The starting design was a 123-residue nanobody set against a CheY or CheY-like receiver domain from Paracoccaceae. Residues are numbered sequentially along each chain, not by an antibody scheme.

Target sequence: MSTLNLAGRRIFVVEDEALLAWDICAQIEACGGVVIGPAMSLAAAHDALQENSDLDGSVLDIRLGKEMAYPLIEPLEHAGVPVVFASSESREGIPSRYAHIPLFRKPIDFRQVAKQLFTGR

Starting nanobody: QVQLVESGGGLAQAGGSLRLSCAASGRTFIIGSVAWFRQPPGKEREFVAAGLRNGDLAYYADSVKGRFTISRDNAKNTVYLQMNSLKPEDTAVYYCAASERRFAMEESGFDYWGQGTQVTVSS

Here is the predicted structure of the unmutated complex.
């Protein structure tokens, strides 16, 4: 169980901090996943969603500079794509309409995130 | 399968600038990311900067952030490290490294290495 194999699952990553984006993406690749992105802004994330189908999961930073990632949630959920937040934000700042989305505090261990994305789904 | 050759090292004064080049040859299309490492005198080799081949993402060690910039010229299969505001503690042998993966993090994730180029910064 300590060895995760994503088996080519396509994981959409949205994160505007370069080191954090690199780290999350490196963990995904090390586990056999395919990184979609990382998208470093809300605009880049919207473009990536339009250009990529068959996403298996998504990891969203809540704050993307001056913007929030919340507009990405409805398109992702409509497409049946599991969503988690990976953020330094506390749960208290998240609007109640998104309270169902799991939150992982940075720094993240993608093995834990993968359990949430794929177990029970 | 890929060979890397660094150039552009030498002697600089504190506050000065140097630009290092890393020329890649061989099966360069397999490269996903490139990084620069350095080995200061008497110390372990340490990370400096990394970037994706496509240029969409780069990140830097805290000690060089804001002073160093990684860039590339894909037509020449060359990656650059622009080093500004040089300090004596930047003195090191600088190594270019490449990985077939997009997101290598540790030295062990880089498959191809250059021989290194010496940078010496005097006060």
């Amino acid at each position: 169980m300590s060895t995760l194999n994503l088996a080519g699952r396509r994981i959409f990553v949205v994160e505007d901090e370069a080191l954090l984006a690199w780290d999350i993406c490196a963990q995904i690749e090390a586990c056999g996943g395919v990184v979609i992105g990382p998208a470093m802004s809300l605009a880049a994330a919207h473009d990536a969603l339009q250009e990529n189908s068959d996403l298996d999961g998504s990891v969203l930073d809540i704050r993307l500079g001056k913007e929030m990632a919340y507009p990405l949630i409805e398109p992702l959920e409509h497409a049946g794509v599991p969503v988690v937040f990976a953020s330094s934000e506390s749960r208290e700042g998240i609007p109640s309409r998104y309270a169902h989305i799991p939150l992982f505090r940075k720094p993240i261990d993608f093995r834990q995130v993968a359990k949430q994305l794929f177990t029970g789904r | 399968q890929v060979q890397l050759v660094e150039s552009g090292g030498g002697l600089a004064q504190a506050g000065g600038s140097l630009r290092l080049s890393c020329a890649a040859s061989g099966r360069t299309f397999i490269i996903g990311s490139v990084a620069w490492f350095r080995q200061p005198p008497g110390k372990e080799r340490e990370f400096v900067a990394a970037g994706l081949r496509n240029g969409d993402l780069a990140y830097y060690a805290d000690s060089v952030k804001g002073r160093f910039t990684i860039s590339r010229d894909n037509a020449k299969n060359t990656v650059y490290l622009q080093m500004n505001s040089l300090k004596p503690e930047d003195t090191a042998v600088y190594y270019c490294a490449a990985s077939e993966r997009r997101f290598a993090m540790e030295e062990s994730g880089f498959d191809y290495w250059g021989q290194g180029t010496q940078v010496t910064v005097s006060s």

The nanobody sat on a helix of the target, surrounding target W22 with S33 from CDR1 and A50, L52, L57 and Y59 from CDR2. Its CDR3 residues R102 to M105 reached along that helix and onto the neighbouring strand and loop. All structures and binding effects described here came from calculation, not experiment. Each mutant was built from, and compared with, the best design so far, called the incumbent.

## Mutant 1: S33L

Binder S33, in CDR1, lay against target W22. Replacing it with leucine greatly reduced predicted binding, and no reliable pose emerged. Although leucine often suits an aromatic neighbour, there was probably too little room for it here.

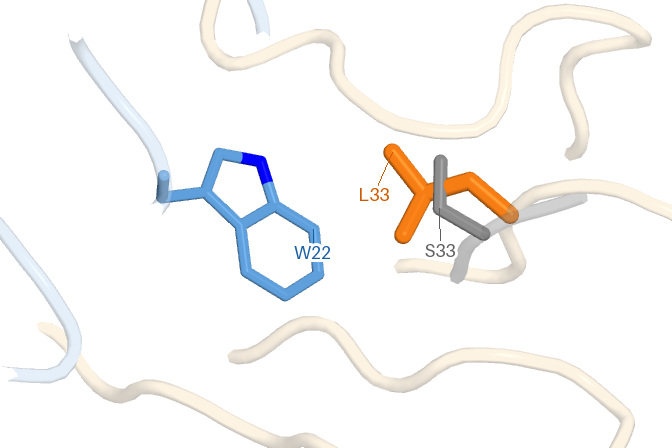
S33L beside target W22, with the old side chain in gray, the new one in orange and target residues in blue. Throughout, dashed lines are the polar contacts of just the one model drawn; the discussion ignores those that don't recur across predictions.

## Mutant 2: R102L

In CDR3, R102 hydrogen-bonded to the backbone of target V35 and G37. The leucine mutant was expected to be a weaker binder. Those bonds vanished, while L102 made a backbone hydrogen bond to target E29 and its neighbours shifted their contacts. Leucine's side chain cannot donate hydrogen bonds, which likely explains the loss.

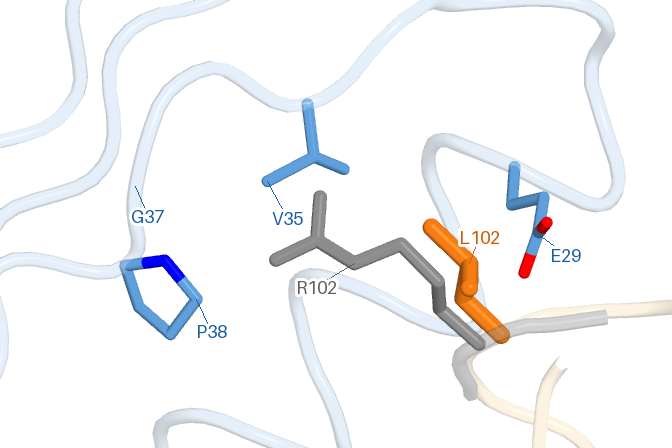
R102L with target E29, V35, G37 and P38.

## Mutant 3: L57K

This mutation put lysine in place of CDR2's L57, which rested on target A18, W22 and M40. Predicted binding fell sharply, and the complex could not be modelled with confidence. A charge was presumably costly on such a nonpolar patch.

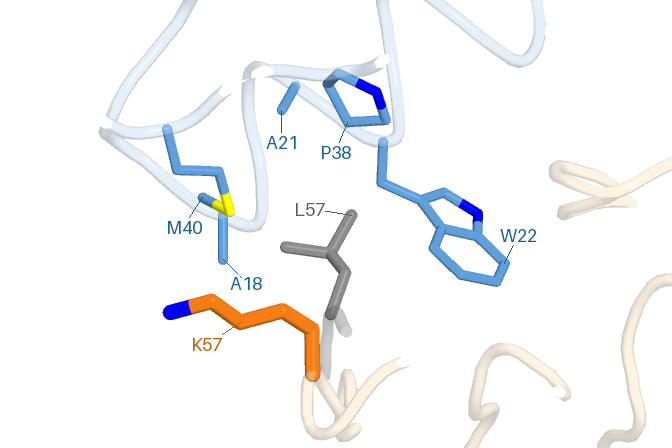
L57K with target A18, A21, W22, P38 and M40.

## Mutant 4: M105G and E107A

Two CDR3 residues changed together: M105, which packed against target W22, D23 and A26, and E107, which had no lasting target contact. The mutant was expected to be a much weaker binder and had no dependable pose. Losing methionine's packing while loosening the loop with glycine is a plausible cause, but the two mutations were not separated.

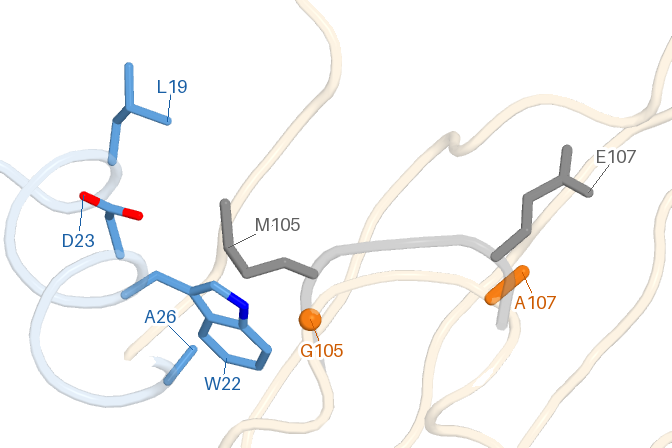
M105G and E107A with target L19, W22, D23 and A26.

## Mutant 5: M105V

Here M105 alone changed, trading the long chain that lay across target W22, D23 and A26 for a short, branched one. Predicted binding was reduced. V105 only grazed W22 and A26, and binder Y59 lost contact with target A18. Valine seemed too short to reach the helix properly.

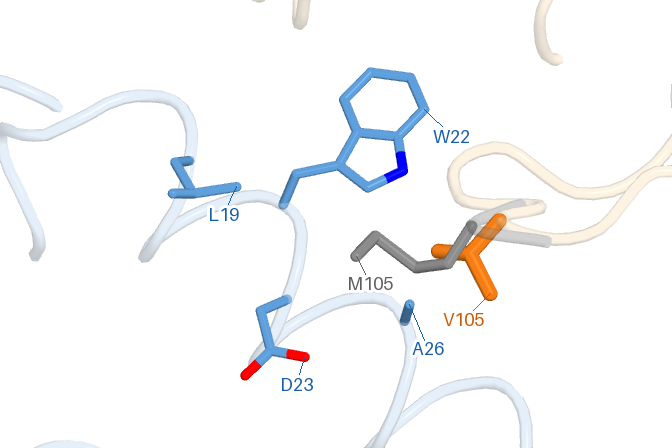
M105V with target L19, W22, D23 and A26.

## Mutant 6: A58L

CDR2's A58 just brushed target A18. With leucine there, the nanobody was expected to bind more weakly. The larger side chain touched A18 no more closely, and binder M105 came away from target A26. The contacts offered no clear link between the two.

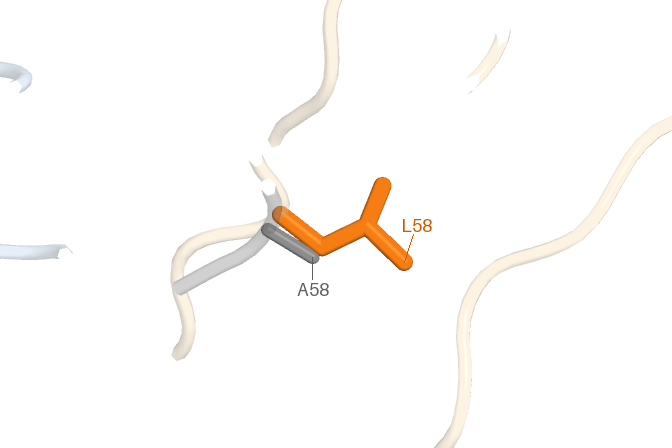
A58L, with no target residue near enough to be drawn.

## Mutant 7: A104V and M105Y

Binder A104 hydrogen-bonded to target W22 through its backbone, and M105 packed on W22, D23 and A26. Changing them to valine and tyrosine reduced predicted binding. Y105 lay against W22 and hydrogen-bonded to D23, but V104 hardly met W22. Binder R102 gained a salt bridge to target E29 while losing its bond to G37, and the binder's S33 and Y59 left W22 and A18, respectively. The added bulk may have displaced the loop, though neither mutation could be singled out.

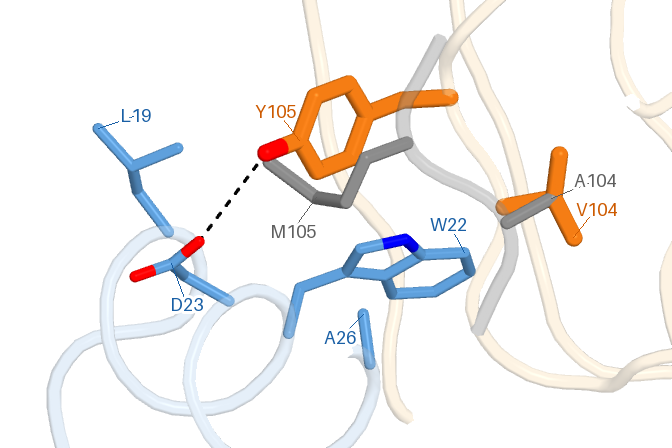
M105Y and A104V with target L19, W22, D23 and A26.

## Mutant 8: A104W

Tryptophan replaced A104, the small residue whose backbone bonded to target W22. A large drop in predicted binding followed, with no trustworthy pose. The bulky ring probably could not fit where the loop approached the target so closely.

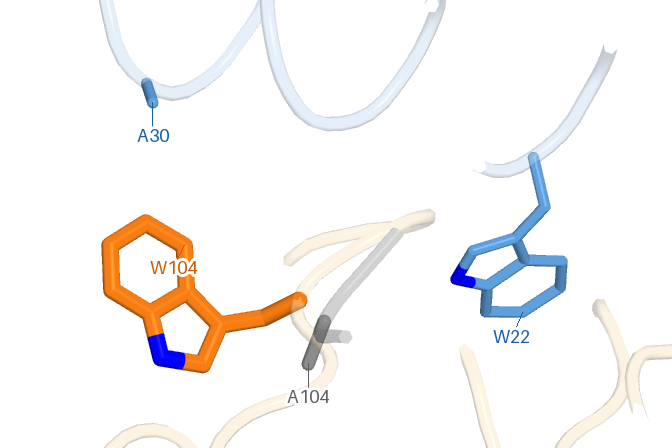
A104W with target W22 and A30.

## Mutant 9: F103W

Binder F103 nestled among target W22, C25, A26, E29, V35 and P38, with a backbone hydrogen bond to E29. Enlarging it to tryptophan gave what was expected to be a far weaker binder. W103 kept most of the packing and hydrogen-bonded to W22 and E29, but lost V35. Binder R102 exchanged its G37 bond for a salt bridge to E29. The larger ring may have sat poorly in the pocket, although these shifts hardly explained so large a loss.

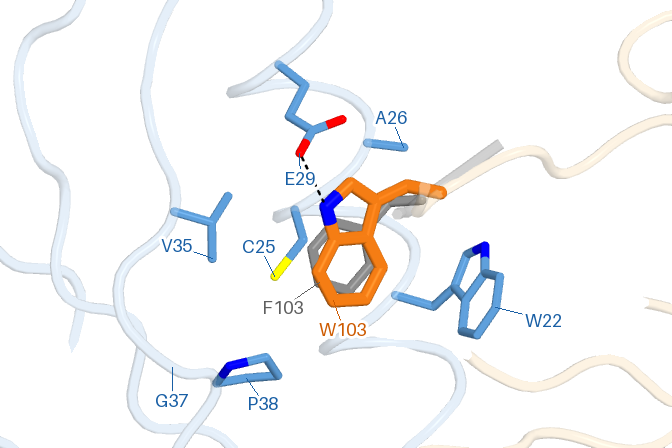
F103W with target W22, C25, A26, E29, V35, G37 and P38.

## Mutant 10: F103R

Arginine took the place of F103 in the pocket between the target's helix and V35 and P38. Predicted binding was severely reduced, and no convincing pose was found. Despite nearby E29, the pocket is largely nonpolar and likely needed a snug ring rather than a charge.

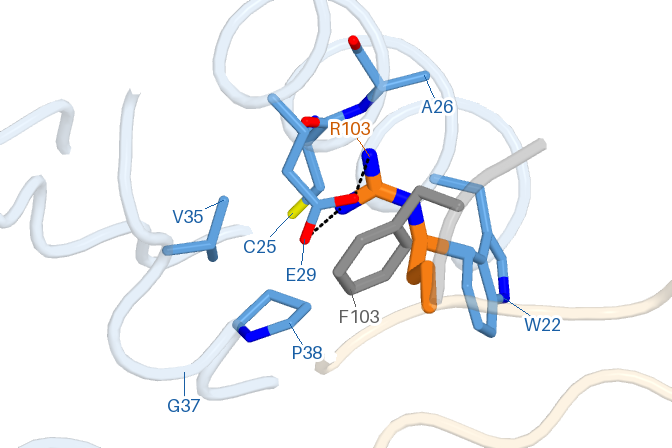
F103R with target W22, C25, A26, E29, V35, G37 and P38.

## Mutant 11: S33R and L57D

Binder S33 and L57 both touched target W22, with L57 also covering A18 and M40. Giving both a charge strongly reduced predicted binding and left the pose uncertain. Either crowding at 33 or a charge at 57 could have been responsible, in line with the earlier single mutations.

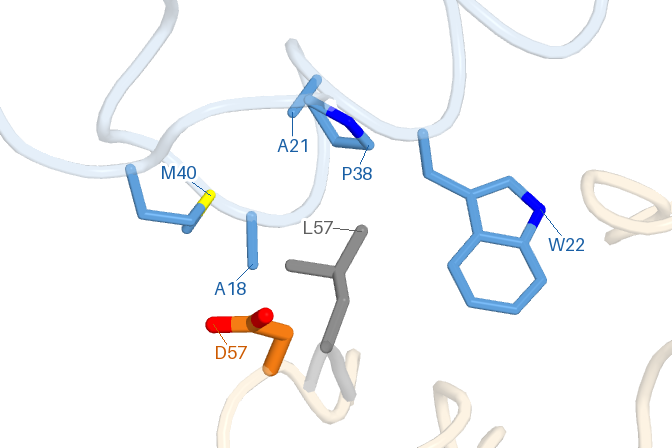
L57D, laid onto the earlier design's pose, with target A18, A21, W22, P38 and M40.

## Mutant 12: A104Y

Tyrosine was tried at binder A104, the site of a backbone hydrogen bond to target W22. This mutant was expected to be a much weaker binder and could not be placed reliably. As with tryptophan, lack of space was the likely cause.

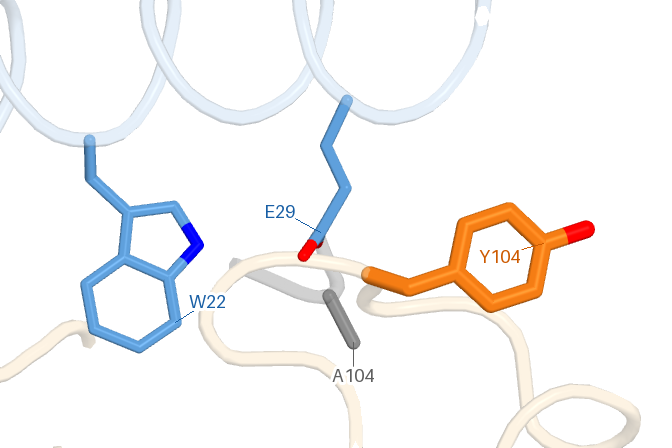
A104Y with target W22 and E29.

## Mutant 13: M105W

The flexible M105, lying over target W22, D23 and A26, became tryptophan. Predicted binding declined. W105 packed on L19, W22 and D23 but missed A26, and binder Y59 again lost target A18. A broad, rigid ring apparently followed the helix less well than a slender chain.

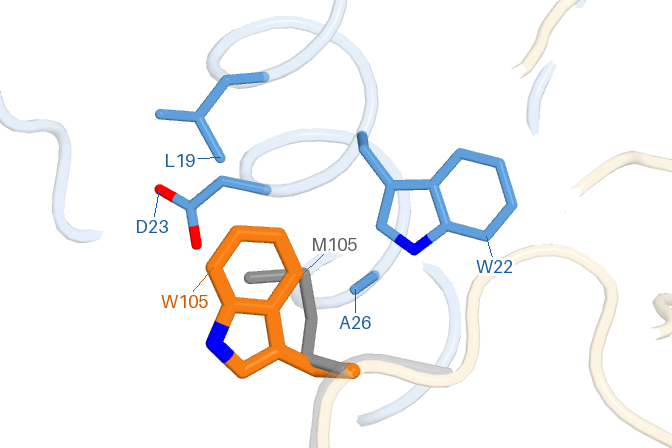
M105W with target L19, W22, D23 and A26.

## Mutant 14: M105K

Lysine replaced M105 over the same target residues, W22, D23 and A26. Predicted binding improved, and this mutant became the incumbent. K105 kept the packing on W22 and A26 and formed a salt bridge with D23, while binder F103 gained a backbone hydrogen bond to W22. Lysine probably succeeded by combining a methionine-like shape with a positive tip near an acid. Binder Y59 lost target A18 here too, so that loss alone was unlikely to explain the earlier setbacks.

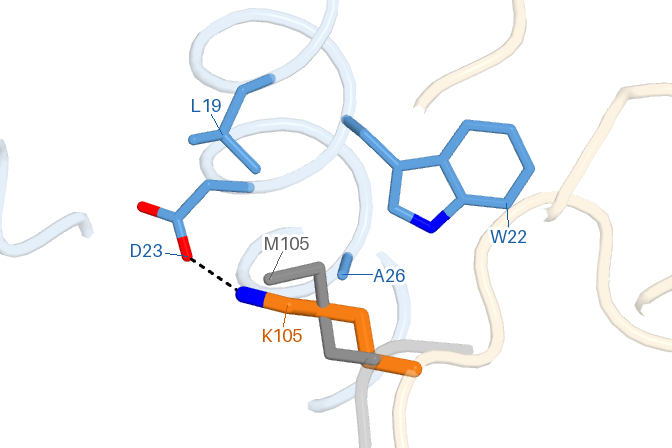
M105K with target L19, W22, D23 and A26.

## Mutant 15: L57V

In the new incumbent, binder L57 covered target A18, A21, W22, P38 and M40. Shortening it to valine was expected to yield a weaker binder. V57 held on to W22, P38 and M40 but reached neither alanine, suggesting that this patch needed length as well as nonpolar character.

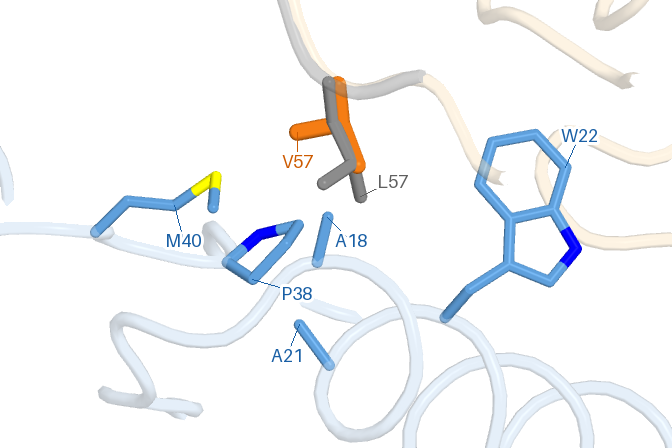
L57V with target A18, A21, W22, P38 and M40.

## Mutant 16: A104V

Valine was now tested without a partner mutation at A104, whose backbone still bonded to target W22. Predicted binding was reduced. That bond survived and binder R102 gained a salt bridge to target E29, but W22 lost its packing with binder S33 and its hydrogen bond with F103. Even modest extra bulk seemed to disturb the fit around W22.

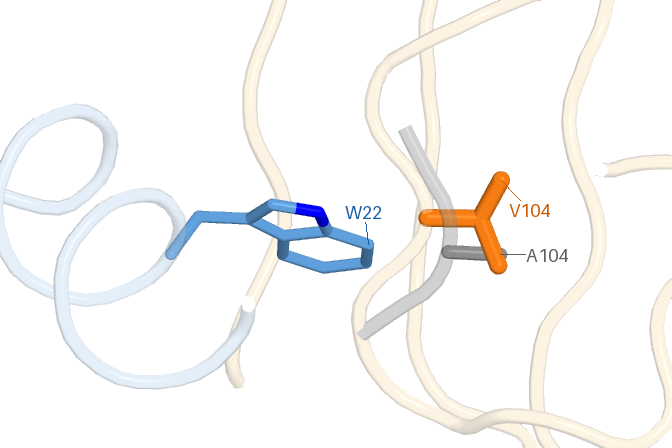
A104V with target W22.

## Mutant 17: A50I and N54I

Two CDR2 residues became isoleucine: A50, which touched target W22, and N54, which made no persistent target contact. The result was expected to be a stronger binder and took over as incumbent. I50 packed on W22 and I54 stayed clear of the target, while binder F103 lost its backbone bond to W22 and its packing on E29. Fuller packing by I50 is a reasonable guess, but neither mutation was tested alone.

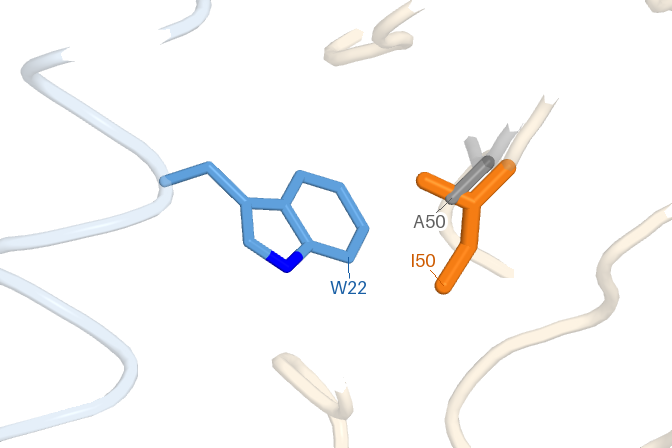
A50I with target W22.

## Mutant 18: E106P

Binder E106, in CDR3, had no regular contact with the target. Proline there improved predicted binding, and the mutation was kept. P106 made no lasting contact either, but binder F103 regained its backbone hydrogen bond to target W22. Proline may have steadied the loop, or removing a negative charge may have helped near target D23 and E29.

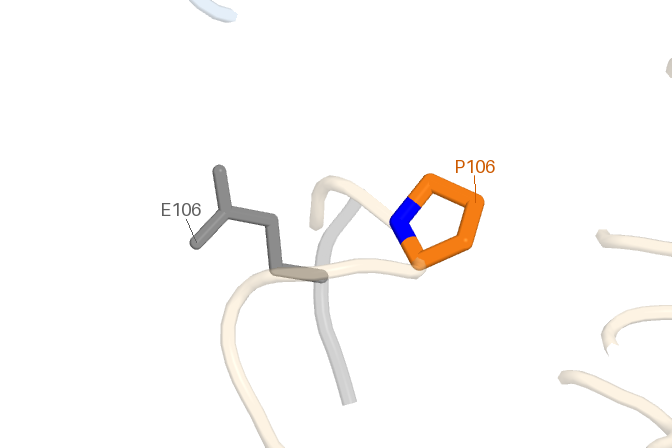
E106P, with no target residue close enough to be drawn.

## What the predictions favor

The best design carried A50I, N54I, M105K and E106P. It had a confidently modelled interface and was expected to be a much stronger binder than the start.

Final nanobody: QVQLVESGGGLAQAGGSLRLSCAASGRTFIIGSVAWFRQPPGKEREFVAIGLRIGDLAYYADSVKGRFTISRDNAKNTVYLQMNSLKPEDTAVYYCAASERRFAKPESGFDYWGQGTQVTVSS

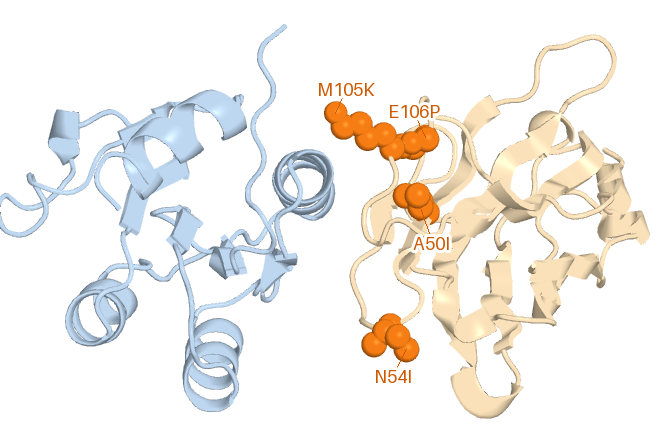
The whole final complex, with the target in pale blue, the binder in pale orange and side chains that differ from the start as orange spheres.

The predictions favored a close, mostly nonpolar enclosure of target W22 by binder S33, I50, L52, L57, Y59 and F103. Within it, position 103 preferred phenylalanine for the pocket lined by target C25, A26, V35 and P38, and position 57 preferred leucine's reach from A18 to M40. Binder positions 33 and 104 did best staying small, while R102 supplied hydrogen bonds to the target backbone at V35 and G37.

Position 105 favored a long, slender side chain, with lysine best among those tried. Its salt bridge to target D23 was not evident in the final model, where only packing on A26 remained, so that explanation stayed tentative. Proline was favored next door at 106, even without touching the target.

The predictions argued against charges at binder 57 and 103, extra bulk at 33, 58, 103 and 104, and short or aromatic residues at 105. A new contact was no guarantee of progress: the salt bridge from binder R102 to target E29 appeared only in mutants expected to bind more weakly.